The target is a BON domain-containing protein from Actinoplanes xinjiangensis.

Target sequence: MAIYYIEFPDAVSSPDDIRLAVRVAEQLENQLPNRGRRIVVEVQNRIVILRGEAPSAQFFHLAGQIVWKTPGVADLSNQLIVQPPP

Starting antibody Fv: VH: QVQLVQSGAEVRKPGASVTVSCKTSGYTFTKHSIVWVRQAPGQGLEWMGVILPRSGAAYFAQKFKGRVTLTRDTSTSTVFMELSSLRSDDTAIYYCARDSYYLNPDGNPDNPMFWGQGTLVTVSS VL: DIVMTQSPLSLPVTPGEAASISCRSSQSVVDNNGNNFLDWYLQKPGQSPQLLIYLASNRFTGVPHRFSGSGSGTEFTLKISRVEAEDVGVYYCMQDLYSYTFGQGTKVEIK

Modelled complex:
Amino acid sequence: MAIYYIEFPDAVSSPDDIRLAVRVAEQLENQLPNRGRRIVVEVQNRIVILRGEAPSAQFFHLAGQIVWKTPGVADLSNQLIVQPPP
Amino acid sequence: QVQLVQSGAEVRKPGASVTVSCKTSGYTFTKHSIVWVRQAPGQGLEWMGVILPRSGAAYFAQKFKGRVTLTRDTSTSTVFMELSSLRSDDTAIYYCARDSYYLNPDGNPDNPMFWGQGTLVTVSS
Amino acid sequence: DIVMTQSPLSLPVTPGEAASISCRSSQSVVDNNGNNFLDWYLQKPGQSPQLLIYLASNRFTGVPHRFSGSGSGTEFTLKISRVEAEDVGVYYCMQDLYSYTFGQGTKVEIK
């Protein structure tokens, strides 16, 4: 069973980034077609950091595009590891 | 028609807990986050927290961390807010609202925040 | 933290006259596409807040044309061209670009 998990690491998200983090997580949950990879969304000073695994380069690129189109994003560090399913 | 219907008024003693429900209709429940806002008597609006109904992930204003729990039941399209360790200054009207998101690249700009009718919680000894 | 400051906090008006409410944010609420994430709400006595203006200047469906919003960046204005008795209540500006922040509210009353 494939599940996306969106997490807000308490230690790194500021109160001023809460709406941005929620907006990013909501868009990723709604638009990413693939299940089975845990994606951690971290927002710090309006910089979005994505960690976890992507099943393909297309998924990696789509996740980045979703983030960049999200209002309020100042920068993106796309740290997803492309790891095709077995 | 987007609609958020909240549970009825509650009275509690200090130290108790309260749960307010928010049943949604008229849209796809899992597509929009739900925020909670309160308003003490004669005061302004104060944001408390937000839940993403698809995953159940939640984030809280610093003031309420440790005292607020947000949960949902996707089968009934309902969100629940529990506030614990109640104090008299928690007396307020509590609102749920569907979060706005009207400027995504493929979205409709007419997705504003829709509010429930409010739930009065009175904390008195 | 973003602070939203409204002025005035109390606004007694004569019916038929214009009213103006200002809202100032401590930081810009403009996104990377130039949109101002500033909304105006009216809370009539005994009711939940209702949307009037979104994205600084767009009137929500069904809102009378006497309401208009303007401004950008950190300074915003809500105008009511001819105040009517039904316009009494508390007006809030709200920004949600980065956090969830309301202004203190402006109470509009008929005098």

All structures and binding outcomes here were computed, not measured.

## Candidate 1

H:S55V and L:Y98Q were modeled together and appeared to impair binding severely (H: and L: mark the antibody's heavy and light chains, each numbered sequentially; target residues have no prefix). In the starting design, H:S55 hydrogen-bonded to E29, while L:Y98 lay against R46 and G72 and bonded backbone to backbone with R19. The candidate could not be placed reliably, so the start remained the working design.

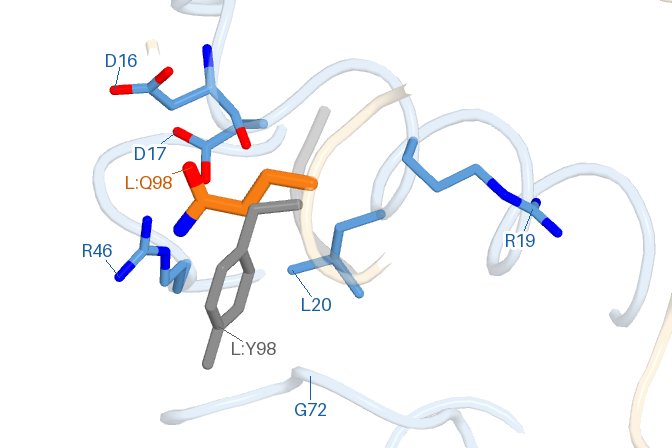
L:Y98Q laid onto the earlier pose near R19, R46 and G72, with the old side chain gray, the new one orange and target residues blue. Here and below, any dashes link polar atoms that lie close in one sampled model; a bond that most other predictions lack is treated as absent in the text.

## Candidate 2

Following H:D99E and L:Y100D, the complex showed weaker predicted binding. Both original residues met R19, the aspartate through a salt bridge and the tyrosine through packing. No dependable pose emerged, but a longer acid and a missing ring may have disturbed the fit around that arginine.

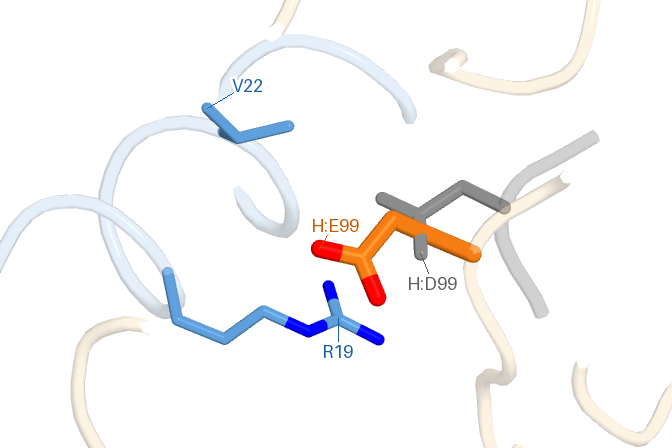
H:D99E beside R19 and V22.

## Candidate 3

According to the model, H:V50N with L:Y98W greatly decreased binding. H:V50 had rested against V22, a hydrophobic partner ill suited to asparagine, and tryptophan may have been too bulky beside R46 and G72. The new placement was too uncertain to check either idea.

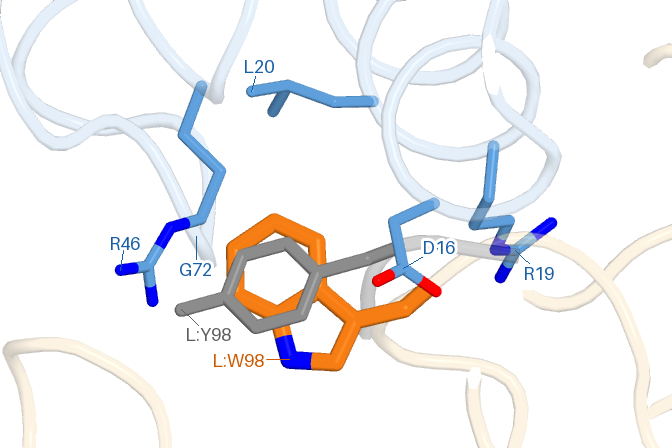
L:Y98W near R19, R46 and G72.

## Candidate 4

Modeled next, H:S33T with L:S99E appeared to weaken binding sharply. The serines had used their backbones to bond to E26 and D16, respectively. With no trustworthy pose, crowding near E26 and repulsion from D16 remained only plausible explanations.

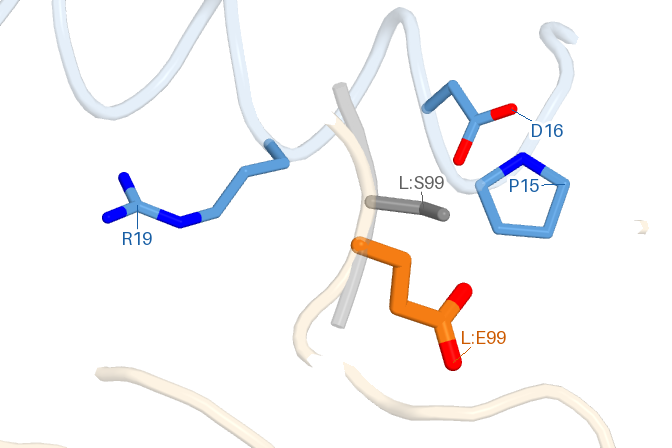
L:S99E beside P15, D16 and R19.

## Candidate 5

After H:Y101F and H:P105L, predicted binding was essentially unchanged. The ring at H:101 moved from Q27 to E26, and H:105 lost its glancing contact with K69. Elsewhere, H:Y59 gained a hydrogen bond to the P9 backbone while L:I2 lost its bond to D16, perhaps an even trade. Neither edit was kept.

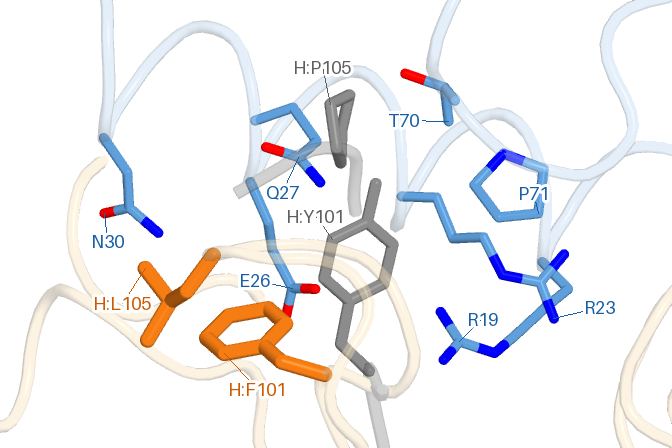
H:Y101F and H:P105L with E26, Q27 and P71.

## Candidate 6

In the model, H:S33D with L:Y100R reduced binding drastically. The serine's backbone had bonded to E26, and the tyrosine had leaned on R19. Each edit would put like charges together, a possible reason no convincing complex formed.

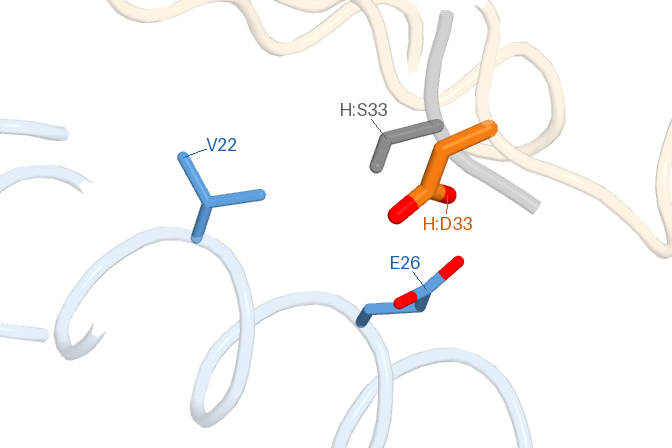
H:S33D laid onto the earlier pose beside V22 and E26.

## Candidate 7

H:S100D and H:L103G, modeled as a pair, appeared to impair binding badly. The H:S100 backbone had bonded to R19, and H:L103 had touched P71. The new arrangement was unresolved, though an added charge and a flexible glycine could have unsettled CDR-H3.

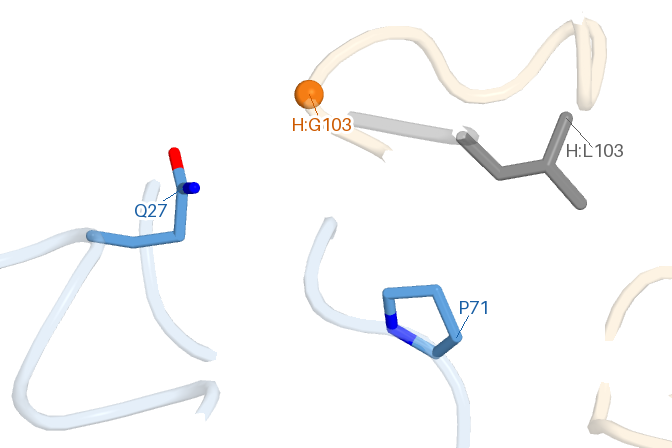
H:L103G laid onto the earlier pose near Q27 and P71.

## Candidate 8

Following H:Y102F and L:Y98Q, predicted binding improved greatly. H:Y102 had made no consistent contact, whereas phenylalanine grazed P71. L:Q98 gave up G72 but kept R46, hydrogen-bonded to D17, and extended its backbone bonding from R19 to I18 and L20. Nearby, L:N32 engaged A74 and L:L97 reached R46, while L:D31 left P71.

The slimmer, polar glutamine probably let CDR-L3 settle against the start of the target helix, where backbone amides need partners. Its presence here also cast suspicion on H:S55V in candidate 1, although no edit was tested alone. This became the working design.

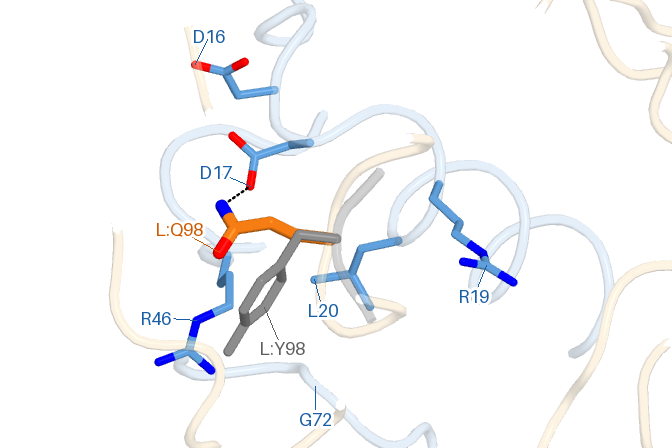
L:Y98Q among D17, R19, L20 and R46.

## Candidate 9

According to the model, H:R54K with H:L103D increased binding. Lysine stayed against E29 and exchanged the arginine's hydrogen bond to N30 for one to the E29 backbone. H:103 by then had no stable contact as either leucine or aspartate, but its neighbor H:F102 now nestled against R23 and P71, possibly through a shift in the loop. Both edits joined the working design.

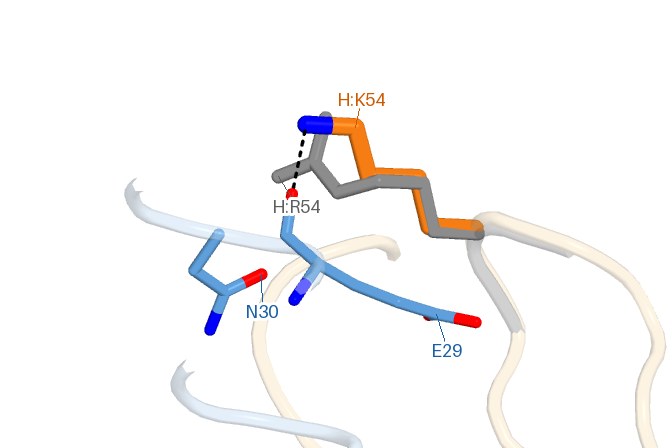
H:R54K beside E29 and N30.

## Candidate 10

The reversions H:F102Y and L:Q98Y were modeled together and appeared to weaken binding greatly. Tyrosine at H:102 lost R23 and only brushed P71. Tyrosine at L:98 recovered G72 but lost hydrogen bonds to D16, D17 and I18. L:N32 also released A74, and the salt bridge from L:D96 to R23 disappeared. This supported keeping the phenylalanine and glutamine, without separating their contributions.

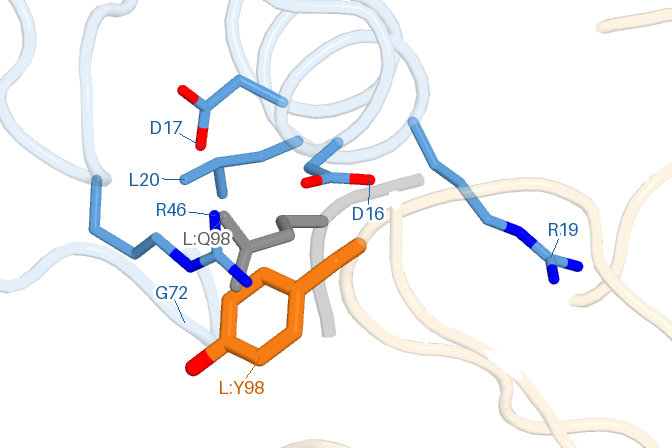
L:Q98Y among D16, D17, R46 and G72.

## Candidate 11

With H:Y59V and H:F102W, the complex showed much poorer predicted binding. H:Y59 had spanned F8, S13 and I18, a reach valine could hardly match, and tryptophan may have overfilled the space by R23 and P71. No reliable structure was available to distinguish these possibilities.

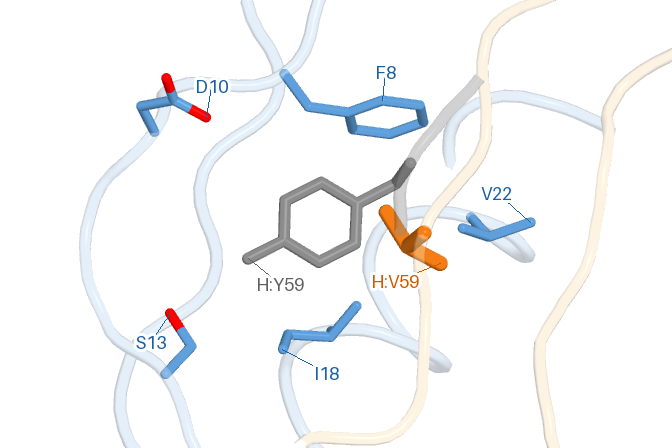
H:Y59V near F8, S13 and I18.

## Candidate 12

The model indicated that H:L52R with H:Y101R decreased binding steeply. H:L52 had fitted against F8, A25 and E26, while H:Y101 only skimmed E26. The candidate found no definite orientation; despite the nearby acid, a long, charged arginine may have suited the leucine's partly hydrophobic site poorly.

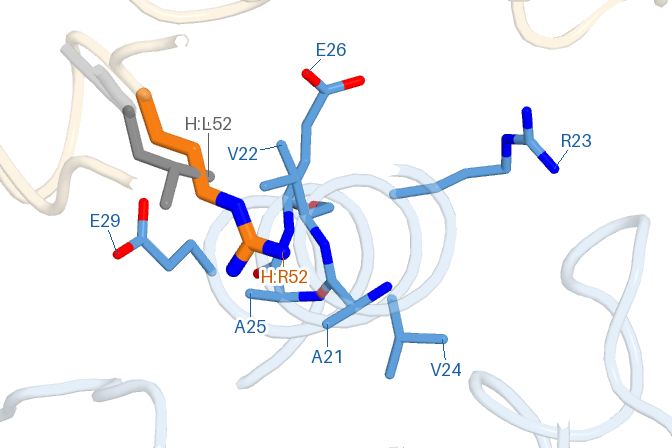
H:L52R laid onto the earlier pose near V22, A25 and E26.

## Candidate 13

When modeled, H:G107L with L:L97T appeared to impair binding severely. H:107 lost its faint contact with P71, and H:P105 left K69. L:97 traded R46 packing and a backbone bond to R23 for G72 packing and a backbone bond to L20. However, H:S100 gained bonds to R23 and L:V30 bonded to R46, so the contacts did not readily explain so large a loss.

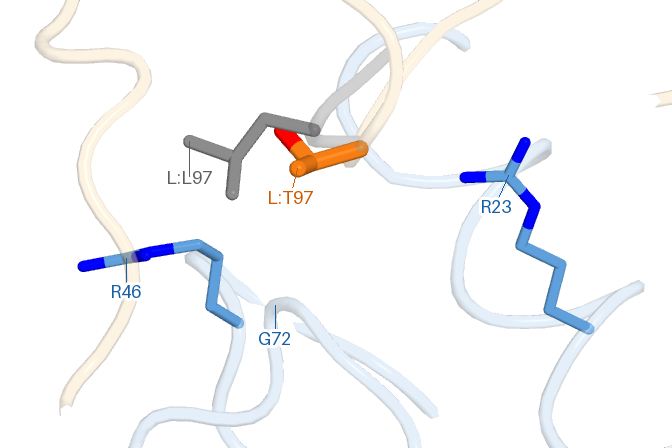
L:L97T with R23, R46 and G72.

## Candidate 14

Following H:D99T and L:V30L, predicted binding declined. Threonine replaced the R19 salt bridge with a hydrogen bond to E26, while L:30 still only grazed R46. H:Y101 gained contacts with E26 and Q27, but L:I2 let go of D16 and H:K31 lost its packing against N30. Removing a countercharge for R19 seemed the likeliest cost.

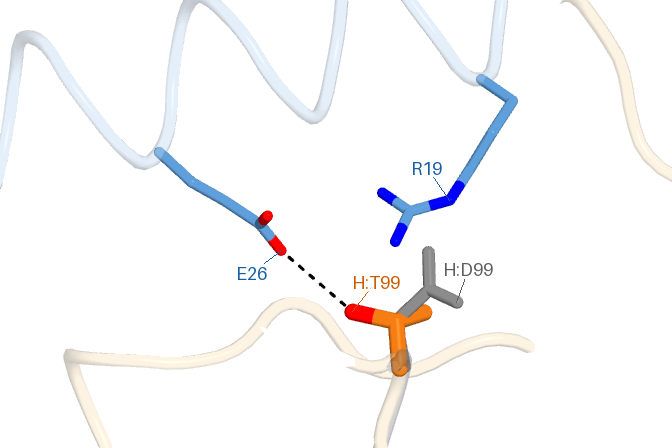
H:D99T with R19 and E26.

## Candidate 15

According to the model, H:S33L with L:S99I greatly reduced binding. H:S33 had been bonding to E26 through both backbone and hydroxyl, and L:S99 sat against D16. Larger, greasy side chains probably fitted these polar sites badly, though the resulting pose was uncertain.

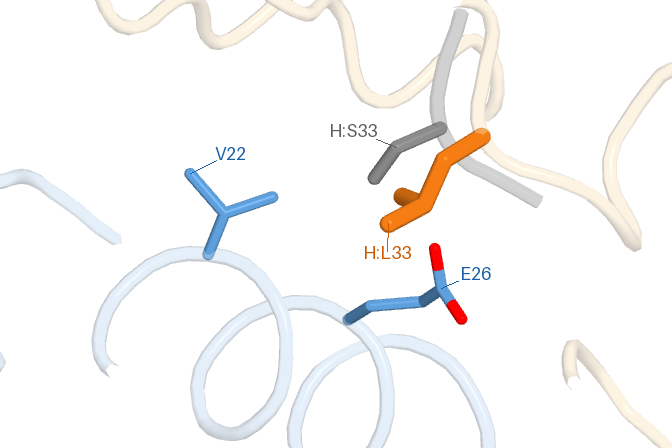
H:S33L laid onto the earlier pose beside V22 and E26.

## Candidate 16

H:S100D and L:S99D were modeled together and appeared to weaken binding sharply. The serines had hydrogen-bonded to R19 and rested against D16, respectively. No credible complex emerged. Aspartate at L:99 may have repelled D16, and H:S100D had also featured in candidate 7, so an acid near R19 was no guarantee of a gain.

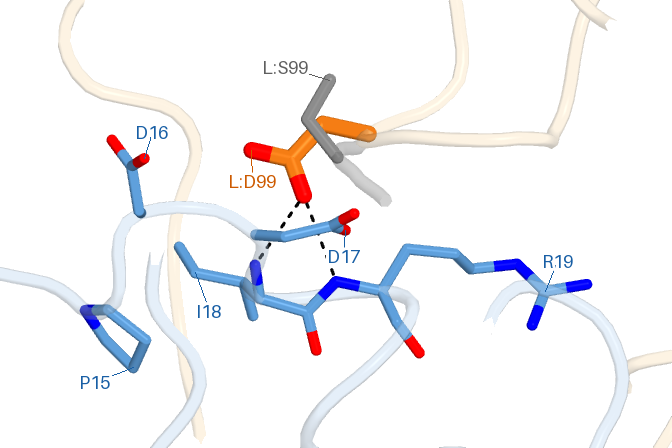
L:S99D near D16, D17 and R19.

## The resulting design

Candidate 9 was the best overall, with far better predicted binding than the start. It carried H:R54K, H:Y102F, H:L103D and L:Y98Q.

Final sequences: VH: QVQLVQSGAEVRKPGASVTVSCKTSGYTFTKHSIVWVRQAPGQGLEWMGVILPKSGAAYFAQKFKGRVTLTRDTSTSTVFMELSSLRSDDTAIYYCARDSYFDNPDGNPDNPMFWGQGTLVTVSS VL: DIVMTQSPLSLPVTPGEAASISCRSSQSVVDNNGNNFLDWYLQKPGQSPQLLIYLASNRFTGVPHRFSGSGSGTEFTLKISRVEAEDVGVYYCMQDLQSYTFGQGTKVEIK

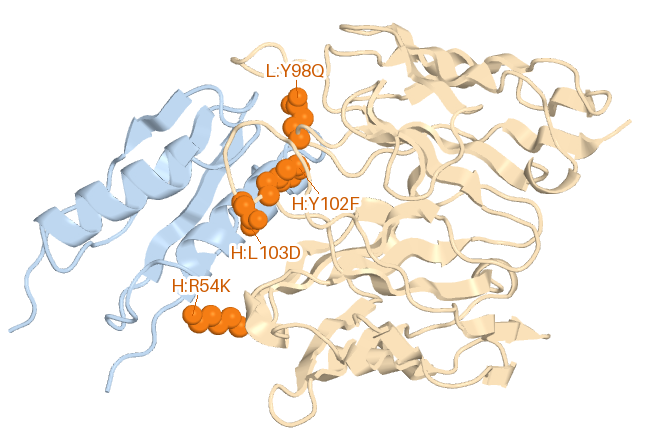
The whole final complex, with the target pale blue, the binder pale orange and side chains that differ from the start as orange spheres.

## What the target wants

Because edits came in pairs, preferences at single positions remained inferences. The predictions favored a binder that met the start of the I18–N30 helix with glutamine at L:98, together with phenylalanine at H:102 against R23 and P71. They favored keeping aspartate at H:99 and tyrosine at L:100 around R19, where the unedited L:D96 also bridged to R23.

Along the helix, the preferred design placed hydrophobic H:V50, H:L52 and H:Y59 over F8, I18, V22 and A25, and polar H:K54 and H:S55 at E29, with the lysine arriving alongside H:D103. Small serines remained the choice at H:33, H:100 and L:99. The predictions argued against crowding those serines, putting acids beside D16 or E26, introducing polar groups into the hydrophobic patch, and disturbing the partners of R19.